User: The target is a putative restriction endonuclease domain-containing protein from Alphaproteobacteria.

Target sequence: MGVPHLEPGPMRAEEFFAFTATRPDDEKWELIEGELVLNASASRLHQTIIRDLTVLLDALARETGAPWEVLPGLGVRISDISVPVPDVLIRPATLTGVECNDMIVAFEVLSPSTANKDLRWKRKAYATLPSLLQYVVIAQDAVEVVSFDRANGFAERRFEAAESELDLPVIGARLPLRDIYRGTGLL

Starting binder sequence: MSREERRREAIEKLREALRDYREFYEIEGNTIILRNIRGMPPDVFLELALLYGELAMEHIPEEQRRR

Structure prediction before any mutation:
Amino acid sequence: MGVPHLEPGPMRAEEFFAFTATRPDDEKWELIEGELVLNASASRLHQTIIRDLTVLLDALARETGAPWEVLPGLGVRISDISVPVPDVLIRPATLTGVECNDMIVAFEVLSPSTANKDLRWKRKAYATLPSLLQYVVIAQDAVEVVSFDRANGFAERRFEAAESELDLPVIGARLPLRDIYRGTGLL
Amino acid sequence: MSREERRREAIEKLREALRDYREFYEIEGNTIILRNIRGMPPDVFLELALLYGELAMEHIPEEQRRR
């Protein structure tokens, strides 16, 4: 694991982007409070949820001619020392940018090894971004989705039934949990 | 400047920025209804998302907010 940053103090976002530009596309690097983090490969179940969610949202955007886009795996500049990578995000469809600072909705699929830490840190970090209206956390080991919405002070909203619908008010959509979990075998 | 004063200033700036784009939204209380989505510029969509977030927070008591 070659880490190029040897100087004291936190790594800055510009150095982070220069570093990741040299790396293979199949490596998921994050900058978390000045420290480089290489994430382990996601499980097949984790990747299945991300794919199905991305396809569902992209189809909706095309059907409606929406001014927003959905992307998996794009780095989000929260601050000069933090660039996390949400599993899926929604942002304005500007069709530009190596980095994102205008994320509106973030989705994370929980992994067993990082669930509590990623949920707690990312929940706070994403909330500092003024454009972020909704943070959605998707369990991979049960049909369970939790949403934290700016509109209610980021209080938790929990969805646990396949026929329950996750509402995404900023894009005018309601997603049945059965569609999010369709490829998982958990239904 | 207090958080409430900053919010009111942000709302005023956003309302002014969106003045000429009323074909894309209506404001009802603390909510925003989007209109003409197919023709909406993405930067207008961003401004409306920001305004929605500020309007929604306006009714929450200060001690309950987390940012």
């Amino acid at each position: 694991m070659g880490v190029p940053h040897l100087e004291p103090g936190p790594m800055r976002a510009e150095e982070f982007f220069a570093f990741t530009a040299t790396r293979p596309d199949d490596e998921k690097w994050e900058l978390i409070e000045g420290e480089l983090v290489l994430n382990a490969s996601a499980s097949r179940l984790h990747q299945t949820i991300i794919r199905d969610l991305t396809v569902l949202l992209d189809a909706l955007a095309r059907e409606t001619g929406a001014p927003w886009e959905v992307l998996p795996g794009l780095g989000v500049r929260i601050s000069d020392i933090s660039v996390p990578v949400p599993d899926v995000l929604i942002r304005p469809a500007t069709l530009t940018g190596v980095e994102c600072n205008d994320m509106i909705v973030a989705f994370e699929v929980l992994s067993p090894s990082t669930a509590n830490k990623d949920l707690r840190w990312k929940r706070k970090a994403y909330a500092t971004l003024p454009s972020l209206l909704q943070y959605v956390v998707i369990a991979q080991d049960a049909v369970e989705v939790v949403s934290f919405d700016r509109a209610n002070g980021f209080a938790e909203r929990r969805f646990e039934a396949a026929e329950s619908e996750l509402d995404l008010p900023v894009i005018g959509a309601r997603l049945p949990l059965r569609d999010i979990y369709r490829g998982t075998g958990l239904l | 400047m207090s958080r409430e004063e900053r919010r009111r200033e942000a709302i005023e700036k956003l309302r002014e920025a969106l003045r000429d784009y009323r074909e894309f939204y209506e404001i009802e209380g603390n909510t925003i209804i989007l209109r003409n989505i197919r023709g909406m510029p993405p930067d207008v969509f961003l401004e409306l998302a920001l305004l929605y977030g500020e309007l929604a927070m306006e009714h929450i008591p200060e001690e309950q907010r987390r940012r």

Model: The structures discussed here are computed, so every effect on binding is a prediction rather than a measurement.

User: Binder residues Thr31, in the second strand, and Leu55, in the second helix, have no steady target contact. How do T31F and L55W together change affinity?

Model: They probably raise it greatly, and this mutant becomes the reference. Phe31 rests against target Asp149, Ala151 and Pro169, while Trp55 finds no lasting partner. The binder shifts: its Asn30, Leu34 and Ile37 reach target Ala151, Val170 and Pro67, respectively, and its Ala56 leaves Ala151. The ring plausibly covers unused surface, but neither edit can take the credit alone.

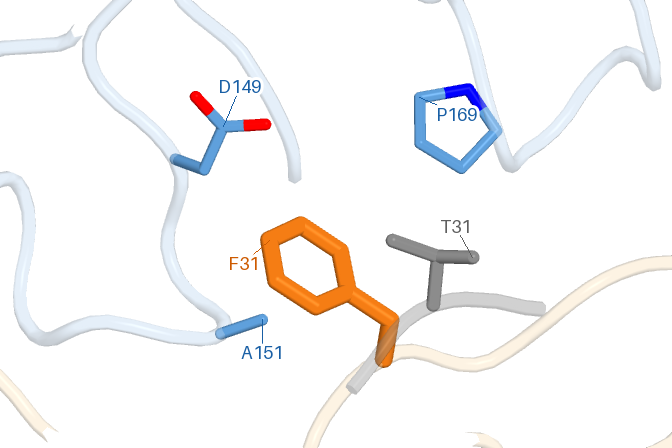
T31F beside target Asp149, Ala151 and Pro169, with the old binder laid onto the new pose, the old side chain gray, the new one orange and target residues blue. Throughout, dashed lines are the polar contacts of just the one model drawn; the discussion ignores those that don't recur across predictions.

User: The binder's loop residue Glu63 forms a backbone-to-backbone hydrogen bond with target Gly153. Is E63L an upgrade?

Model: No, more of a sidegrade in the predictions, so the reference stays. Leu63 makes no steady contact, but binder Gln64 gains a hydrogen bond to the backbone of target Asn152, which may offset the loss.

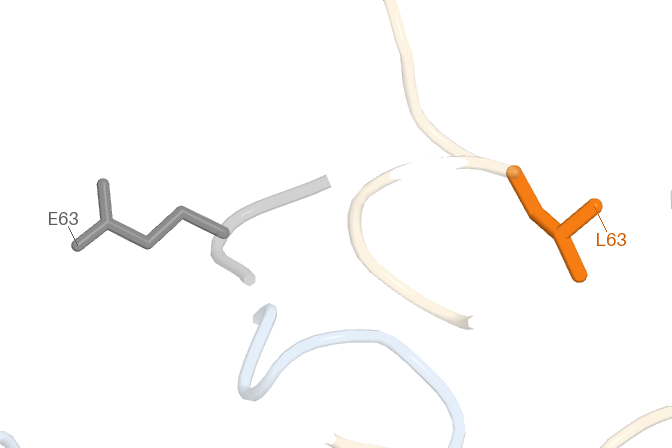
E63L with the old binder laid onto the new pose and no target residue near enough to draw.

User: In the binder's second helix, Ala49 touches target Ile104, and Leu50 touches Pro130 and Ser131. Are A49D and L50F together expected to increase affinity?

Model: No; a large decrease is expected, and the mutant has no reliably modelled binding position. Burying aspartate's charge against isoleucine would be costly, and phenylalanine might crowd its neighbours, though their effects cannot be separated here.

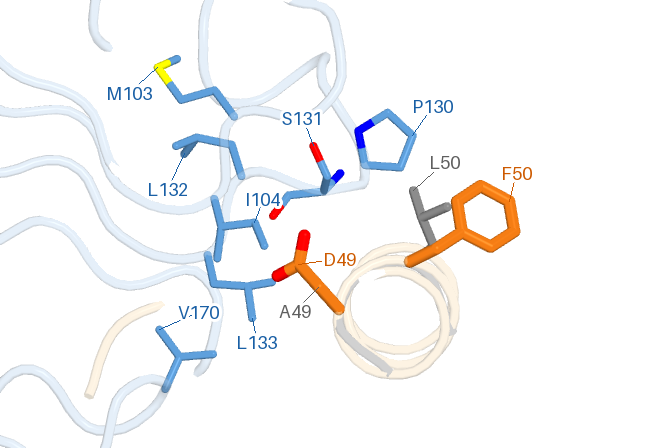
A49D and L50F laid onto the reference pose, near target residues including Ile104, Pro130 and Ser131.

User: Leu46, in the same helix, lies against target Pro92 and Asp102. Is L46D a favourable change for binding?

Model: No, it is predicted to be strongly unfavourable, leaving no trustworthy placement on the target. Aspartate probably gives up hydrophobic contact with Pro92 while bringing a negative charge close to Asp102.

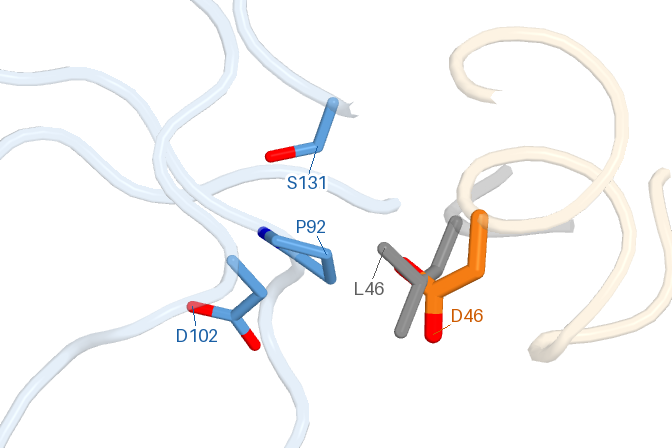
L46D laid onto the reference pose, beside target Pro92, Asp102 and Ser131.

User: The binder's strand residue Ile32 grazes target Leu133, Pro169 and Val170, while its helical Pro42 meets Pro92, Ala93 and Thr94. Would I32L with P42E hurt binding?

Model: Yes, the pair is predicted to hurt. Leu32 only brushes Pro169 and Val170. Glu42 keeps Ala93 and reaches Pro67, but loses Pro92 and Thr94. A compact proline may suit this largely nonpolar loop surface better than a flexible, charged side chain, although I32L could contribute too.

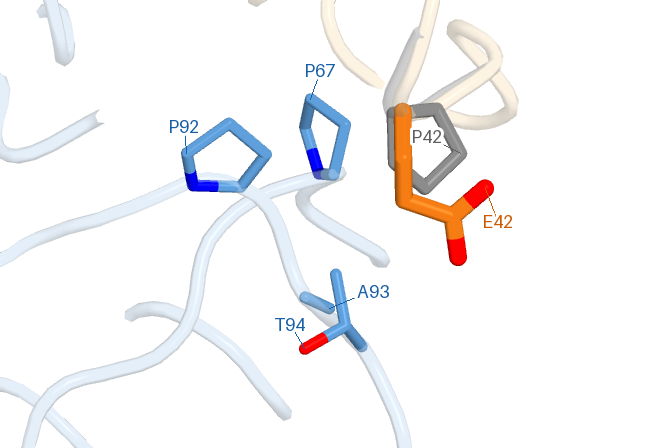
P42E beside target Pro67, Pro92, Ala93 and Thr94.

User: Tyr52, in the binder's second helix, sits against target Leu133. How does Y52F change affinity?

Model: It probably lowers it sharply. Phe52 has no steady contact, the binder moves, and its Pro42 and Ile60 lose target Pro92 and Ala151, respectively. Only a hydroxyl is removed, and no hydrogen bond from it is evident, so the contacts do not explain why it matters so much.

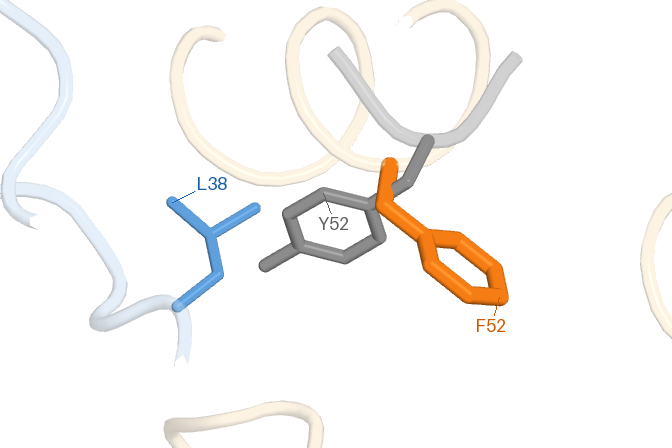
Y52F with the old binder laid onto the new pose and target Leu38 drawn.

User: Binder Phe31 covers target Asp149, Ala151 and Pro169. Is F31V an upgrade?

Model: No, a predicted sidegrade, and Phe31 stays. Valine loses Asp149 but keeps Ala151 and Pro169. This suggests that nonpolar contact with those residues is sufficient and an aromatic ring is optional.

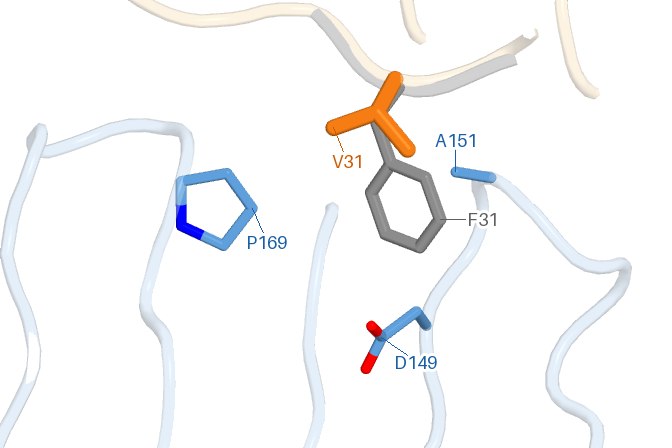
F31V beside target Asp149, Ala151 and Pro169.

User: The binder's loop residue Met40 leans on target Pro67. Is M40L expected to increase affinity?

Model: No; essentially no change is expected. Leucine makes the same contact, so either hydrophobic side chain seems able to cover the proline ring.

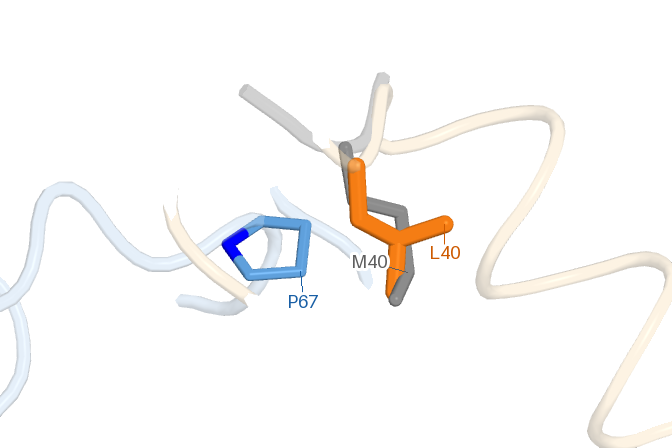
M40L beside target Pro67.

User: Binder Tyr52 touches target Leu133, while the binder's loop residue Gln64 has no steady partner. Is Y52K with Q64Y favourable for binding?

Model: No, it comes out strongly unfavourable in the predictions. Lys52 still touches Leu133, and Tyr64 reaches target Asn152 and Ala155. However, the binder shifts: its Ala56 regains target Ala151, but its Asn30 loses that residue, and Phe31 leaves Asp149 and Pro169. Together with Y52F, this hints that tyrosine at 52 helps hold the binding orientation, though Q64Y may share the blame.

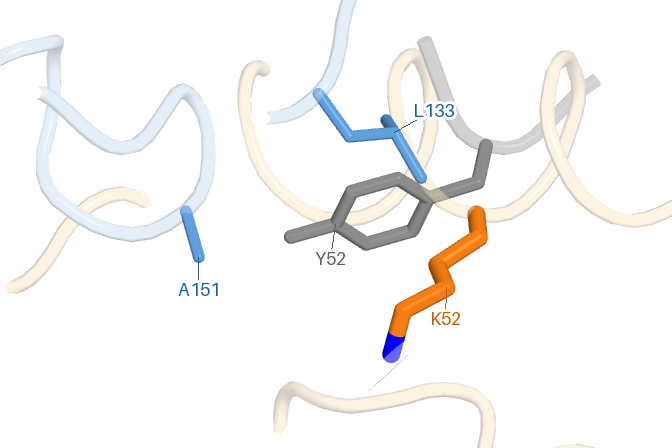
Y52K beside target Leu133 and Ala151.

User: Gly53, in the binder's second helix, lightly touches target Pro130, Leu133 and Arg150. Would G53H hurt binding?

Model: Yes, it is predicted to hurt badly, with no convincing bound arrangement. Glycine probably lets the helix approach closely here, leaving too little room for a histidine ring. Light contact need not mean spare space.

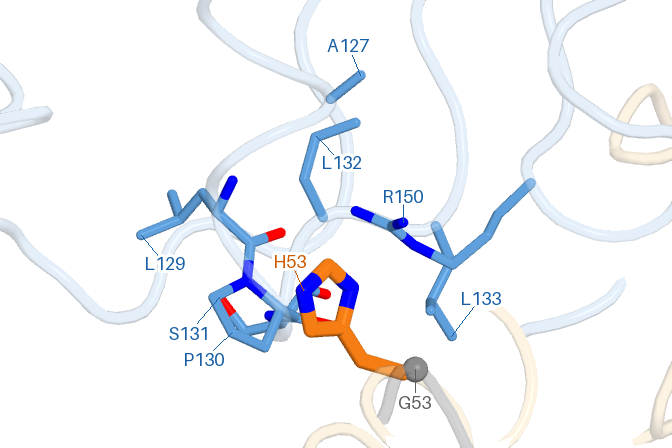
G53H laid onto the reference pose, among target residues including Pro130, Leu133 and Arg150.

User: The binder's loop residue Gly39 skims target Gly65, and its helical Glu54 skims Pro130. How do G39K and E54R together change affinity?

Model: They probably leave it about unchanged. Lys39 has no steady contact, Arg54 still just grazes Pro130, and binder Pro42 loses target Pro92. Both edited positions seem peripheral enough to accept a positive charge.

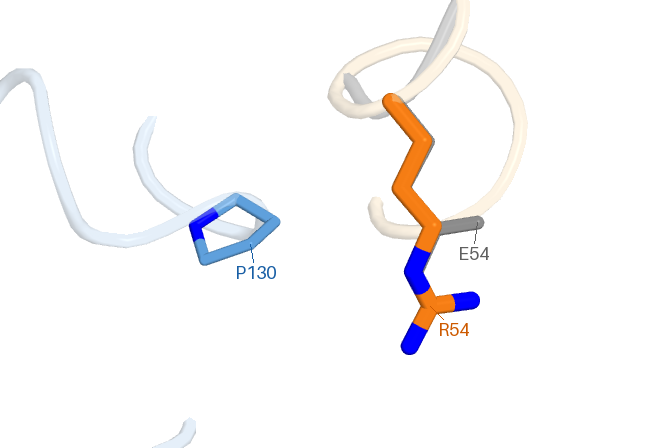
E54R beside target Pro130.

User: Binder Phe31 contacts target Asp149, Ala151 and Pro169, and Met57, in the binder's second helix, contacts Pro130 and Arg150. Is F31Y with M57W an upgrade?

Model: No, the predictions make it a sidegrade. Tyr31 keeps the ring's contacts and adds a hydrogen bond to Asp149, whereas Trp57 only brushes target Ala127 and Arg150. A gain at 31 could be cancelling looser packing at 57, or neither may matter much.

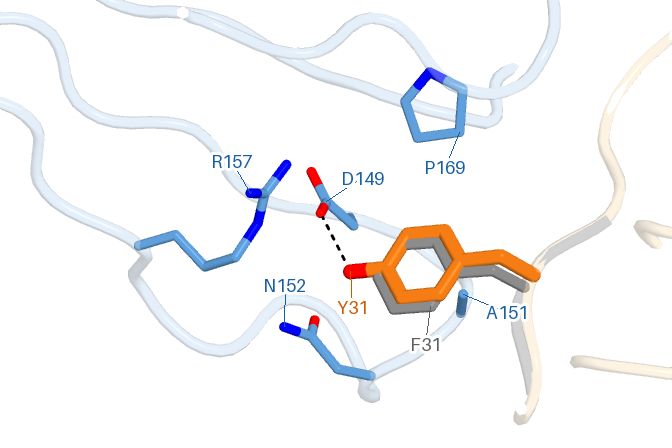
F31Y beside target Asp149, Ala151, Asn152, Arg157 and Pro169.

User: Binder Leu50 rests on target Pro130 and Ser131. Is L50V expected to increase affinity?

Model: No; little change is expected. The shorter valine keeps only Ser131, but binder Glu54 now settles against Pro130, perhaps compensating for the lost reach.

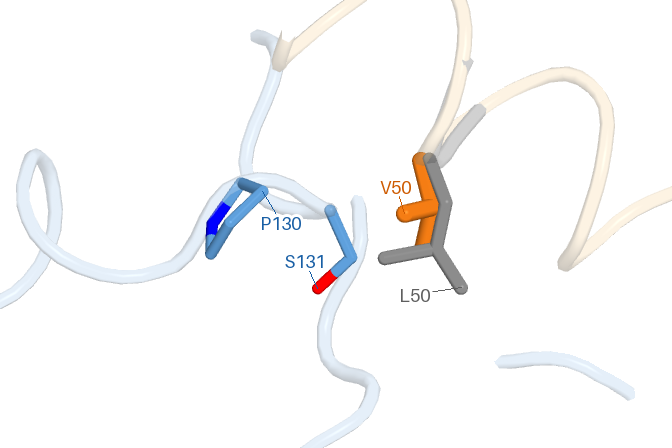
L50V beside target Pro130 and Ser131.

User: The binder's loop residue Ile37 touches target Ala66 and Pro67. Is I37F a favourable change for binding?

Model: Yes, it is predicted to be favourable, and this mutant becomes the reference, retaining Phe31 and Trp55. Phe37 keeps Pro67 and trades Ala66 for Ile171, while binder Leu34 gains a backbone-to-backbone hydrogen bond with target Pro169. The larger ring likely bridges these hydrophobic target loops and helps seat the neighbouring strand.

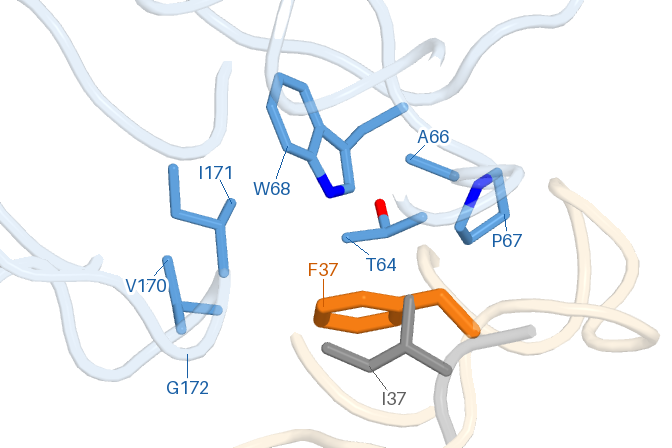
I37F among target residues including Ala66, Pro67, Val170 and Ile171.

User: In this reference, binder Glu63 has its backbone hydrogen bond to target Gly153 and also touches Ala155. Would E63F hurt binding?

Model: No, likely no real effect in the models, even though Phe63 holds no steady contact. As with E63L, the interactions at this position appear dispensable.

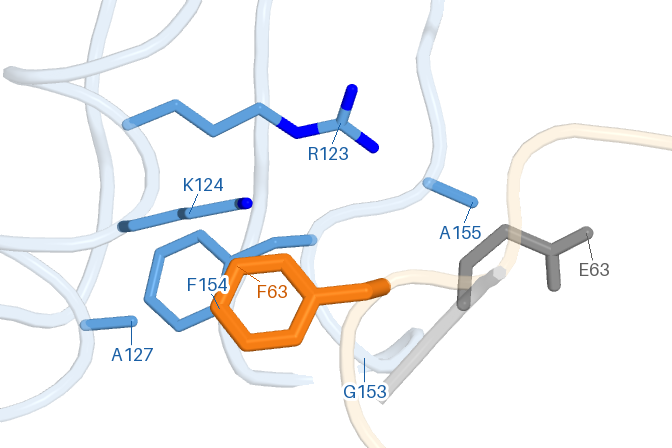
E63F with target residues including Gly153, Phe154 and Ala155.

User: Binder Ala49 sits against target Ile104. How does A49I change affinity?

Model: It probably lowers it. Ile49 touches Ser131 and Leu133 as well as Ile104, and binder Arg38 and Pro42 gain target Thr64 and Thr94, respectively. Yet binder Phe45 loses Val170, and Tyr52 loses Ala151. The added bulk may act as a wedge, disturbing the packing a helical turn to either side.

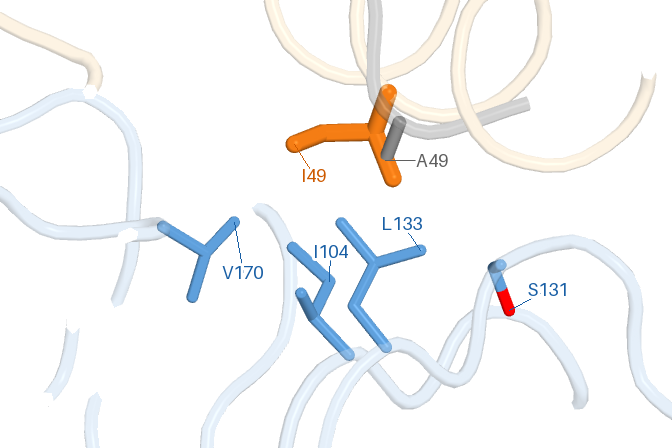
A49I beside target Ile104, Ser131, Leu133 and Val170.

User: The binder's loop residue Pro41 just brushes target Pro67, and Ala49 contacts Ile104. Is P41E with A49D an upgrade?

Model: No, a large predicted downgrade, with no dependable model of the bound state. Both mutants containing A49D fare this way, which points to the cost of burying a charge at 49. Neither isolates that edit, however, so P41E could also be harmful.

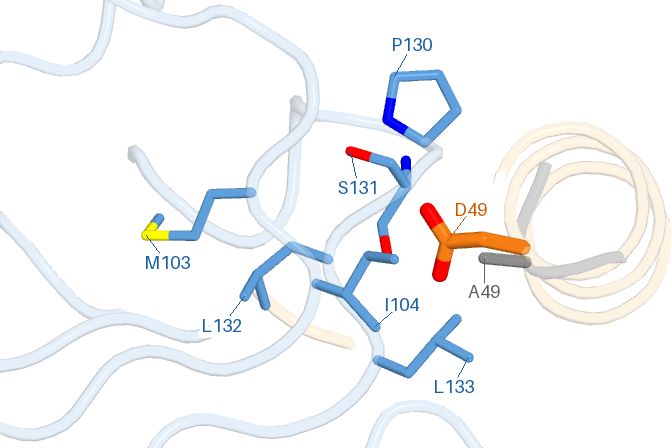
A49D laid onto the reference pose, near target residues including Ile104, Ser131 and Leu133.

User: The binder's loop residue Ile60 touches target Ala151 and Asn152. Is I60V expected to increase affinity?

Model: No; no appreciable change is expected, so Ile60 stays. Valine keeps Asn152 and lets go of Ala151, a contact that seems to contribute little from this position.

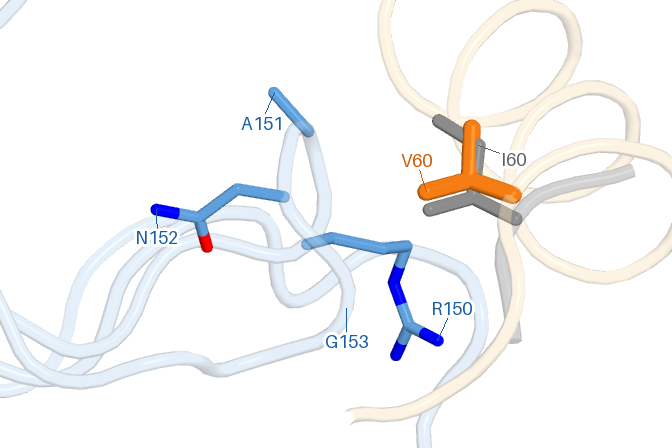
I60V beside target Arg150, Ala151, Asn152 and Gly153.

User: Which design is best overall?

Model: The one carrying T31F, I37F and L55W. Its interface is modelled with confidence, and it is predicted to bind far better than the starting binder.

Final sequence: MSREERRREAIEKLREALRDYREFYEIEGNFIILRNFRGMPPDVFLELALLYGEWAMEHIPEEQRRR

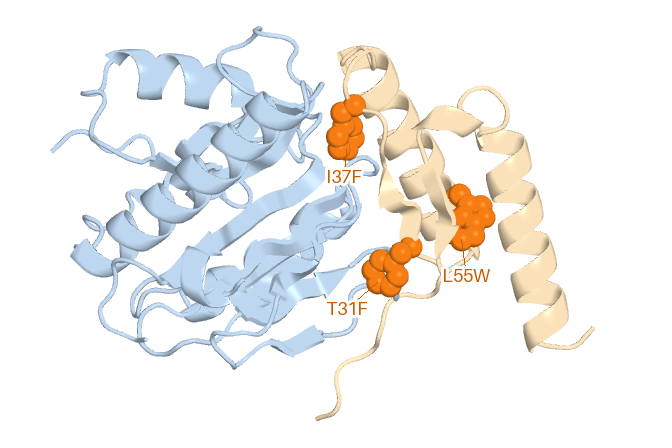
The whole final complex, with the target pale blue, the binder pale orange and the side chains that differ from the start as orange spheres.

User: What does this target want from a binder?

Model: The predictions favour a closely fitting, largely hydrophobic helix face. Binder Phe45, never varied here, spans target Pro67, Trp68, Pro92, Ile104 and Val170. Around it, the models prefer leucine at 46 against Pro92 and Asp102, a small alanine at 49 against Ile104, tyrosine at 52 against Leu133, and glycine at 53. Proline at 42 also seems worth keeping, though it is replaced only alongside another edit.

Beside the helix, they favour phenylalanine at binder position 37, between target Pro67 and Ile171, and a side chain at 31 that covers Ala151 and Pro169, whether phenylalanine, valine or probably tyrosine. Trp55 is retained, but its own contribution is unknown. Positions 40, 50 and 60 accept the similar hydrophobic residues tried, and 39, 54 and 63 appear tolerant.

The changes to avoid, on these predictions, are a negative charge at 46 and probably 49, extra bulk at 49 or 53, and replacing Tyr52, even with phenylalanine.